Researcher: The nanobody covers a largely strand-built face of a molecular chaperone from the Acinetobacter calcoaceticus/baumannii complex, where greasy, acidic and basic side chains sit close together. The sequence may be only one domain of the protein.
Target: MALSGLLRPSLLVKWNEKQKNQVRVDVHLSSSYNFYDINSLVFDIDGKQFSYKPAQATEKTNVSRLVPKHSTTYFIIPSQFLQEFKNAQNINVLVKTDKGIIERNMYSPQKQSSVYKNFVELYQSLK
Starting nanobody: QVQLQESGGGLVQAGGSLRLSCAASGNISIIRNMGWYRQAPGKEREFVAAIARSGLKFYADSVKGRFTISRDNAKNTVYLQMNSLKPEDTAVYYCASNSGRYWGQGTQVTVSS

Predicted starting complex, target first:
Amino acid sequence: MALSGLLRPSLLVKWNEKQKNQVRVDVHLSSSYNFYDINSLVFDIDGKQFSYKPAQATEKTNVSRLVPKHSTTYFIIPSQFLQEFKNAQNINVLVKTDKGIIERNMYSPQKQSSVYKNFVELYQSLK
Amino acid sequence: QVQLQESGGGLVQAGGSLRLSCAASGNISIIRNMGWYRQAPGKEREFVAAIARSGLKFYADSVKGRFTISRDNAKNTVYLQMNSLKPEDTAVYYCASNSGRYWGQGTQVTVSS
């Protein structure tokens, strides 16, 4: 039996509520094996990096059997940042944790994530 | 579809240095990030350092200032320069890519006092 504390967690990023020229971005890591401390959220937009610190310490909860360990925090990001997505050709999101980085492609011309689609919906609401 | 091969491990005195290499082969186009993890006997595997596709570098607090990760894209190789080694750095060092989706077989580093 092989158990690994370094198995890839499921990453969920969600753009939320806009207040006073800010948006809230929630980051959720779910794992069978580990809790994580979420230390930063980095957007790599066509080679430019935008790094944000969490608004609070990571909340860690046990949920029942299937994927029991959840690590959650949120980020408050200036709404102006959303303009960086407008002409982007490649967007990666990176989450730095105490157990390594988790990197996902958010957008390319061939692939648009649900995270990116949530961003488009929110950005259009700012217009 | 990605193979990772570590090299450069060995025995070194405390205060010394080693440079680890990890050569990637196979479907190189799917590699997003690469990094190093280590596992001492009886302990869980722990994060050491990573380099993102963009070149952005990340380190565990226990190795900051002593270890440096770098990448040679022409050779598809990532390096870990380990300076000021301590007995606590003794472990099997594993190369990993894509946040732990692909793993090498490991290379032993032993730091004697």
Numbering is sequential along each chain. What does the starting design touch?

Modeller: F58, in CDR2, lies against the target's L94, K96 and I101, while A50 and N33 also rest on I101. S54 hydrogen-bonds to the target's D44, and N33 to its E103. F47, a framework residue, covers K99 and G100. Less comfortably, the nanobody's R32 and K64 sit near the target's R104 and K96, positive beside positive. Every structure and every verdict on binding here is inferred from computed models; nothing has been measured.

Researcher: The first candidate is A50L+R53S+R101N. A50 touches I101, R53 in CDR2 only comes near E103, and R101 in CDR3 has no lasting contact. Could these changes weaken the interaction with the target?

Modeller: Unlikely; they are predicted to strengthen it, so all three are carried forward. L50 still rests on I101. S53 hydrogen-bonds to the target's N92 and E103, and N101 both hydrogen-bonds to R8 and lies against it. The whole pose shifts: L56 now covers D44, but R32 loses its bond to the backbone of E103. A neutral N101 probably suits the positive R8 better than an arginine would, though the three changes can't be ranked.

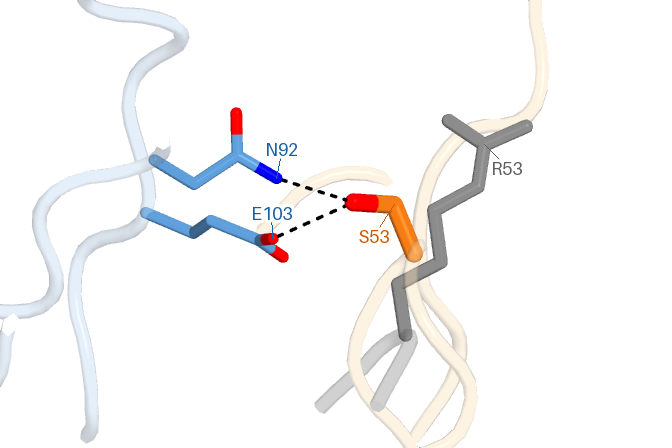
R53S beside the target's N92 and E103, with the old side chain gray, the new one orange and the target's residues blue. These views use one predicted model apiece and draw its polar contacts as dashes; the description keeps to bonds found in a majority of the models.

Researcher: Next, S54N+L56S, both in CDR2. In the current lead, S54 hydrogen-bonds to D44, and L56 lies against D44, G47 and Q49. Is this candidate expected to keep, gain or lose binding?

Modeller: Likely to lose binding, by a large margin, so the lead stands. The model no longer places the nanobody reliably, which leaves no new contacts to read. S56 is much smaller than leucine and may fill its place poorly, but N54 could equally be at fault.

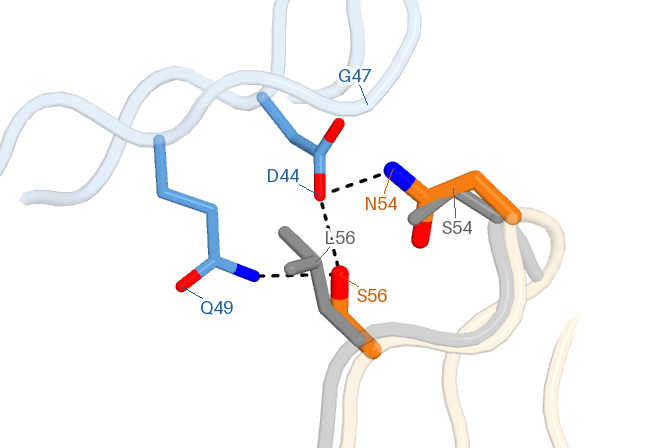
L56S and S54N near the target's D44, G47 and Q49.

Researcher: Now S53H+S54H+S99I. S53 bonds to N92 and E103, S54 to D44, and S99 in CDR3 to the backbone of I101 and E103. Would this candidate bind more weakly than the current lead, or more strongly?

Modeller: More weakly, most likely, and by a lot. The lead is unchanged. No dependable placement comes out of the prediction. All three replacements are much bulkier than serine, so crowding is a fair guess, but the blame can't be divided.

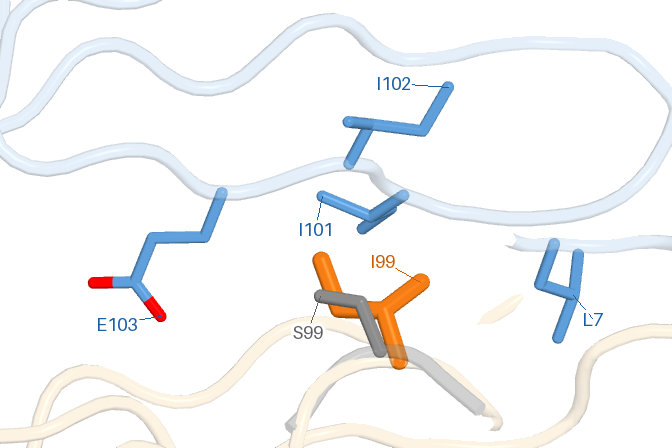
S99I, laid onto the earlier design's pose, near the target's L7, I101, I102 and E103.

Researcher: Consider N33T+G100Q. N33, in CDR1, hydrogen-bonds to E103; G100, in CDR3, sits near L7 and R8 without a firm contact. Does this represent an improvement in binding?

Modeller: No, a large predicted regression, and the lead stays. The modelled complex becomes too uncertain to interpret. T33 lacks the amide of N33, and Q100 adds a long side chain where there was none. Either might matter.

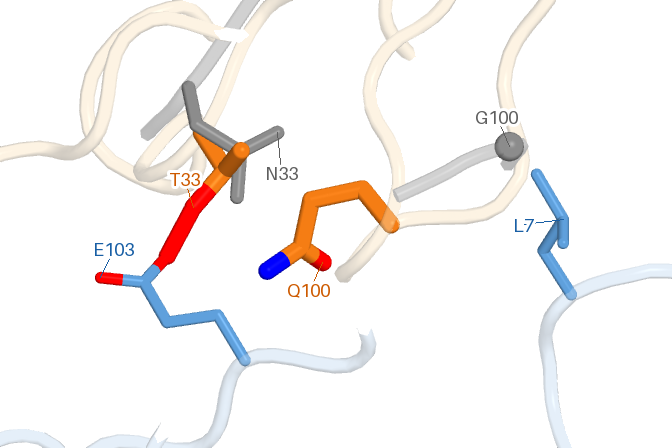
N33T and G100Q near the target's L7 and E103.

Researcher: What about L56T+F58Y? L56 covers D44, G47 and Q49, and its neighbour F58 lies against Q49, L94 and I101. Could this pair weaken the interaction?

Modeller: Yes, it likely weakens it severely, and neither change is kept. The binding position can't be predicted with any assurance. Both replacements bring a hydroxyl to a partly greasy surface, which may cost some nonpolar contact. Their effects aren't separated.

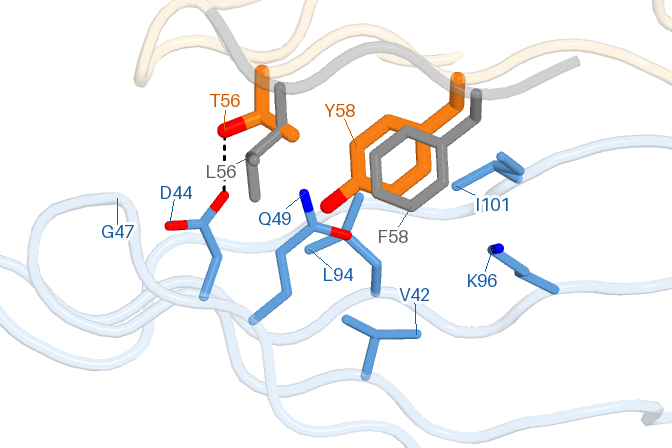
F58Y and L56T near the target's V42, D44, G47, Q49, L94, K96 and I101.

Researcher: Then a single change, S54T, at the residue that hydrogen-bonds to D44. Is it expected to keep, gain or lose binding?

Modeller: Likely to lose it, again by a wide margin, so S54 remains in the lead. The prediction settles on no trustworthy arrangement. The contacts don't explain this: threonine keeps a hydroxyl and adds only a methyl group.

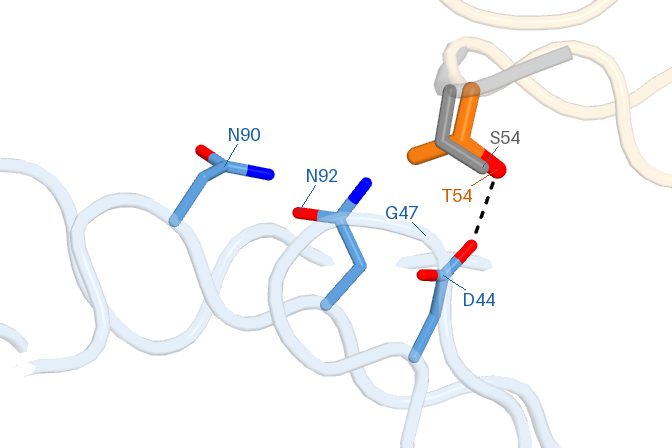
S54T near the target's D44, G47, N90 and N92.

Researcher: S54T returns with company: S54T+F58W+N101S. S54 bonds to D44, F58 covers Q49, L94 and I101, and N101 bonds to R8 and rests against it. Weaker than the current lead, or stronger?

Modeller: Much weaker, most likely; the lead doesn't move. The nanobody can't be positioned confidently. S54T alone already gave this result in the same lead, so the trial can't show whether W58 or S101 does harm. The larger ring and the shorter polar side chain remain open questions.

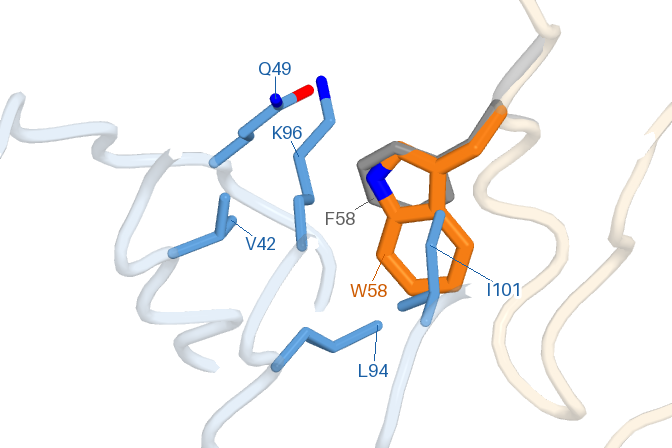
F58W, laid onto the earlier design's pose, near the target's V42, Q49, L94, K96 and I101.

Researcher: The next candidate is N33G+S53N+L56F. N33 bonds to E103, S53 to N92 and E103, and L56 lies against D44, G47 and Q49. Is that an improvement?

Modeller: No, a steep regression is predicted, and the lead is kept. Once more, there is no interface solid enough to describe. G33 has no side chain with which to replace the bond to E103, a plausible loss, but N53 and the bulkier F56 arrive at the same time.

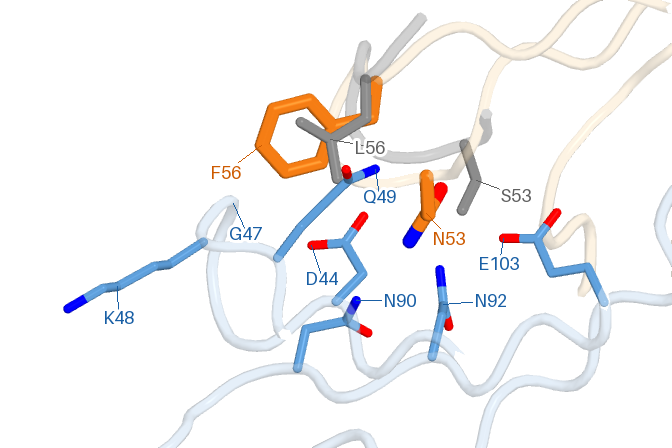
L56F and S53N near the target's D44, G47, K48, Q49, N90, N92 and E103.

Researcher: Here is A52T by itself. A52, in CDR2, sits close to L94 and E103 but makes little of either. Could the change weaken the interaction?

Modeller: Unlikely; it is predicted to strengthen it, and T52 joins the lead. T52 hydrogen-bonds to the target's D44, something alanine's side chain cannot do, and that is the likely benefit. Around it, R32 comes to rest on N105, while N33 adds a bond to N92 and lies against E103. There is a price: S53 loses its bonds to E103, and S99 its bond to the backbone of I101.

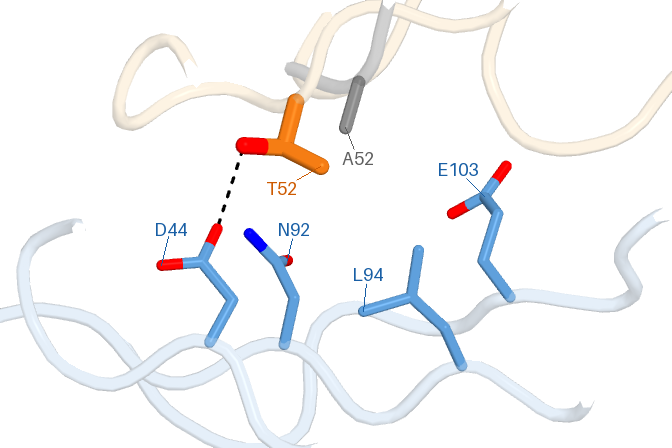
A52T near the target's D44, N92, L94 and E103.

Researcher: With T52 in place, R32Y is next. R32, in CDR1, hydrogen-bonds to N105 and rests against it. Will binding be kept, gained or lost?

Modeller: Likely lost, and heavily, so R32 stays. The computed pose can't be relied on. Tyrosine replaces a long, flexible side chain with a rigid ring, which may not reach N105 in the same way.

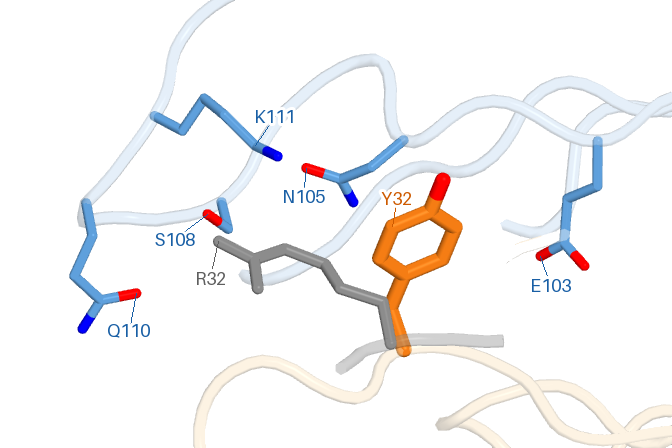
R32Y near the target's E103, N105, S108, Q110 and K111.

Researcher: Now S54T+L56I+S99G. In this lead S54 bonds to D44 and to the backbone of G47, and touches D46. L56 covers D44, G47 and Q49. S99 lies against E103 and bonds to it through its own backbone. Weaker or stronger than the lead?

Modeller: Far weaker, most likely, and nothing is carried forward. The model finds no stable answer for where the nanobody sits. Isoleucine is as greasy as leucine but branches differently, so shape could be involved; this trial alone can't say which change matters.

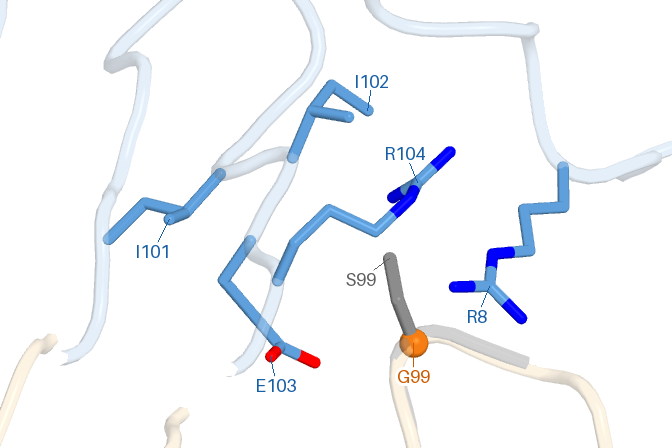
S99G, laid onto the earlier design's pose, near the target's R8, I101, I102, E103 and R104.

Researcher: N33Q is a gentler change on paper. N33 bonds to N92 and E103 and rests against E103. Does Q33 represent an improvement?

Modeller: No, a large regression is predicted, and N33 is retained. The interface can't be resolved with confidence. Glutamine carries the same amide on a longer side chain, so the extra length is the likely problem.

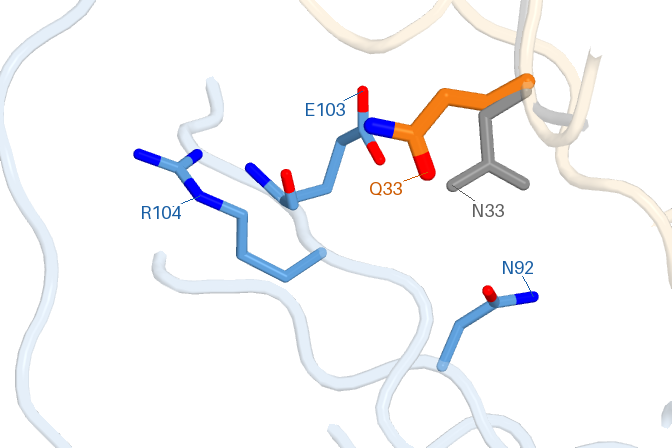
N33Q, laid onto the earlier design's pose, near the target's N92, E103 and R104.

Researcher: And N101W? N101 hydrogen-bonds to R8 and lies against it. Could tryptophan there weaken the interaction?

Modeller: Yes, it likely weakens it greatly, so the lead keeps N101. The prediction offers no credible docking. A large aromatic ring replaces a small polar side chain, and it probably fits poorly beside R8.

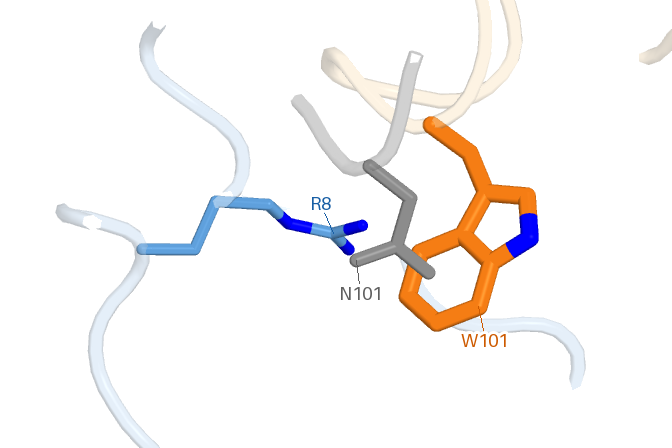
N101W near the target's R8.

Researcher: Next is S54T+S99G, without a change at L56. S54 still bonds to D44 and the backbone of G47 and touches D46; S99 rests on E103 and bonds to it through its backbone. Keep, gain or lose?

Modeller: Likely to gain binding, and both changes enter the lead. T54 keeps the bond to D44 and lies against D44, D46, G47 and N90; its added methyl plausibly helps there. G99 bonds through its backbone to both R8 and E103, and R32 gains a bond to S108. Adding L56I to this same pair gave the earlier large loss, so L56I is what spoils it in this setting. S54T also failed alone before T52 was present. Whether T52, G99 or both make it acceptable isn't isolated.

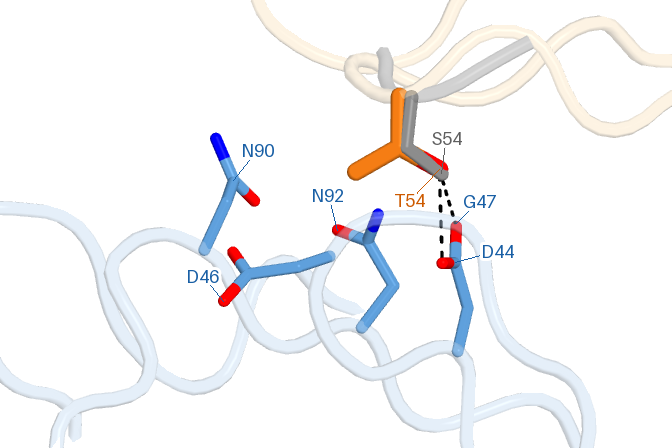
S54T near the target's D44, D46, G47, N90 and N92.

Researcher: From that lead, take L50A+L56I+N101R. L50 rests on E103, L56 on D44, G47 and Q49, and N101 bonds to R8. Would this be weaker or stronger?

Modeller: Much weaker, most likely, so all three are dropped. No reliable complex is predicted. R101 would bring a positive charge towards the target's positive R8, a likely handicap, but A50 and I56 may contribute too.

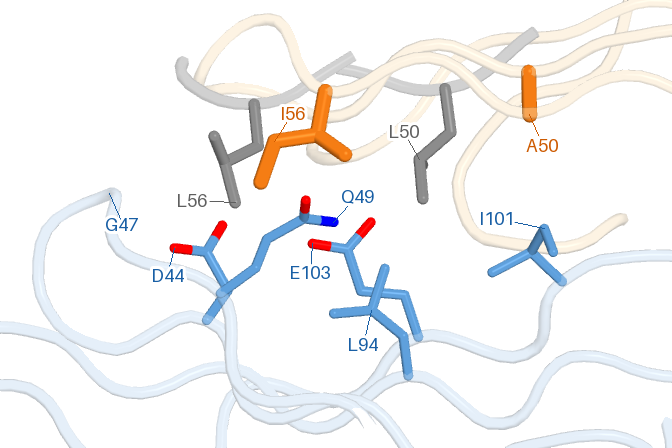
L56I and L50A near the target's D44, G47, Q49, L94, I101 and E103.

Researcher: Finally, I30S+L50A+L56I. I30, in CDR1, has no lasting contact, while L50 rests on E103 and L56 on D44, G47 and Q49. Is this an improvement?

Modeller: No, another large predicted regression, and the lead is unchanged. The placement is again too doubtful to read. This loss needs no arginine at 101. A50 is smaller than leucine and may give up contact, but its share can't be separated from that of I56 or S30.

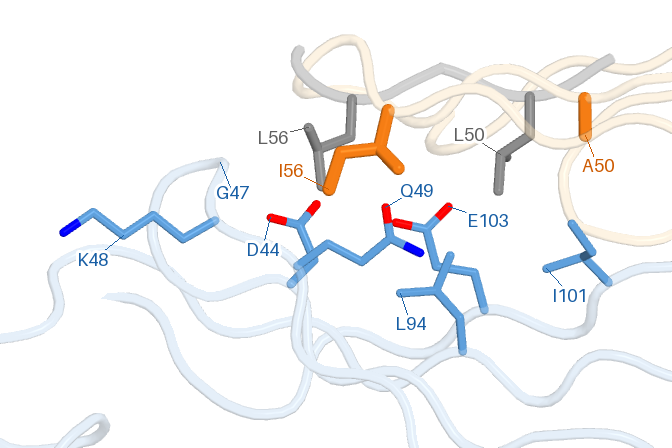
L56I and L50A near the target's D44, G47, K48, Q49, L94, I101 and E103.

Researcher: Which design is best overall, then?

Modeller: The one that carries A50L, R53S, R101N, A52T, S54T and S99G. It is predicted to bind far better than the start, though confidence in its modelled interface is only moderate.
Final nanobody: QVQLQESGGGLVQAGGSLRLSCAASGNISIIRNMGWYRQAPGKEREFVALITSTGLKFYADSVKGRFTISRDNAKNTVYLQMNSLKPEDTAVYYCASNGGNYWGQGTQVTVSS

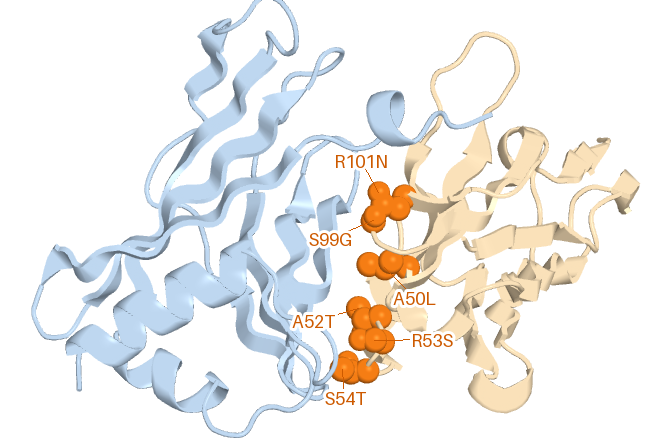
The whole final complex, with the target pale blue, the binder pale orange and the side chains that differ from the start shown as orange spheres.

Researcher: What does this target want from a binder?

Modeller: The predictions favor a greasy centre ringed by well-sized polar groups. F58 covers the target's Q49, L94, K96 and I101, and L56 covers D44, G47 and Q49. Keep both: no replacement tried at either was favored, although only L56I was isolated, and only beside T54 and G99. F47 adds nonpolar cover over G100 and I101. L50 is a sensible choice against E103, but its own contribution is unproven.

Around D44, small hydroxyl side chains suit the site. T52 helped by itself; T54 helped only together with G99, once T52 was there, so treat it as dependent on its setting. S53 bonds to N90 and N92 in the final model, and larger residues there failed only in mixed candidates.

At 33, asparagine reaches N92 and E103, and even the slightly longer glutamine is disfavored. R32 serves N105 and S108 better than tyrosine does. Near the target's R8, N101 is favored over tryptophan, and an added positive charge looks unwise, though arginine there was never tested alone. At 99, glycine leaves the backbone free to bond to R8 and E103, while the bulky isoleucine failed in company. Above all, avoid judging a change by chemical similarity alone: on this surface, one extra carbon or a different branch can be predicted to cost a great deal.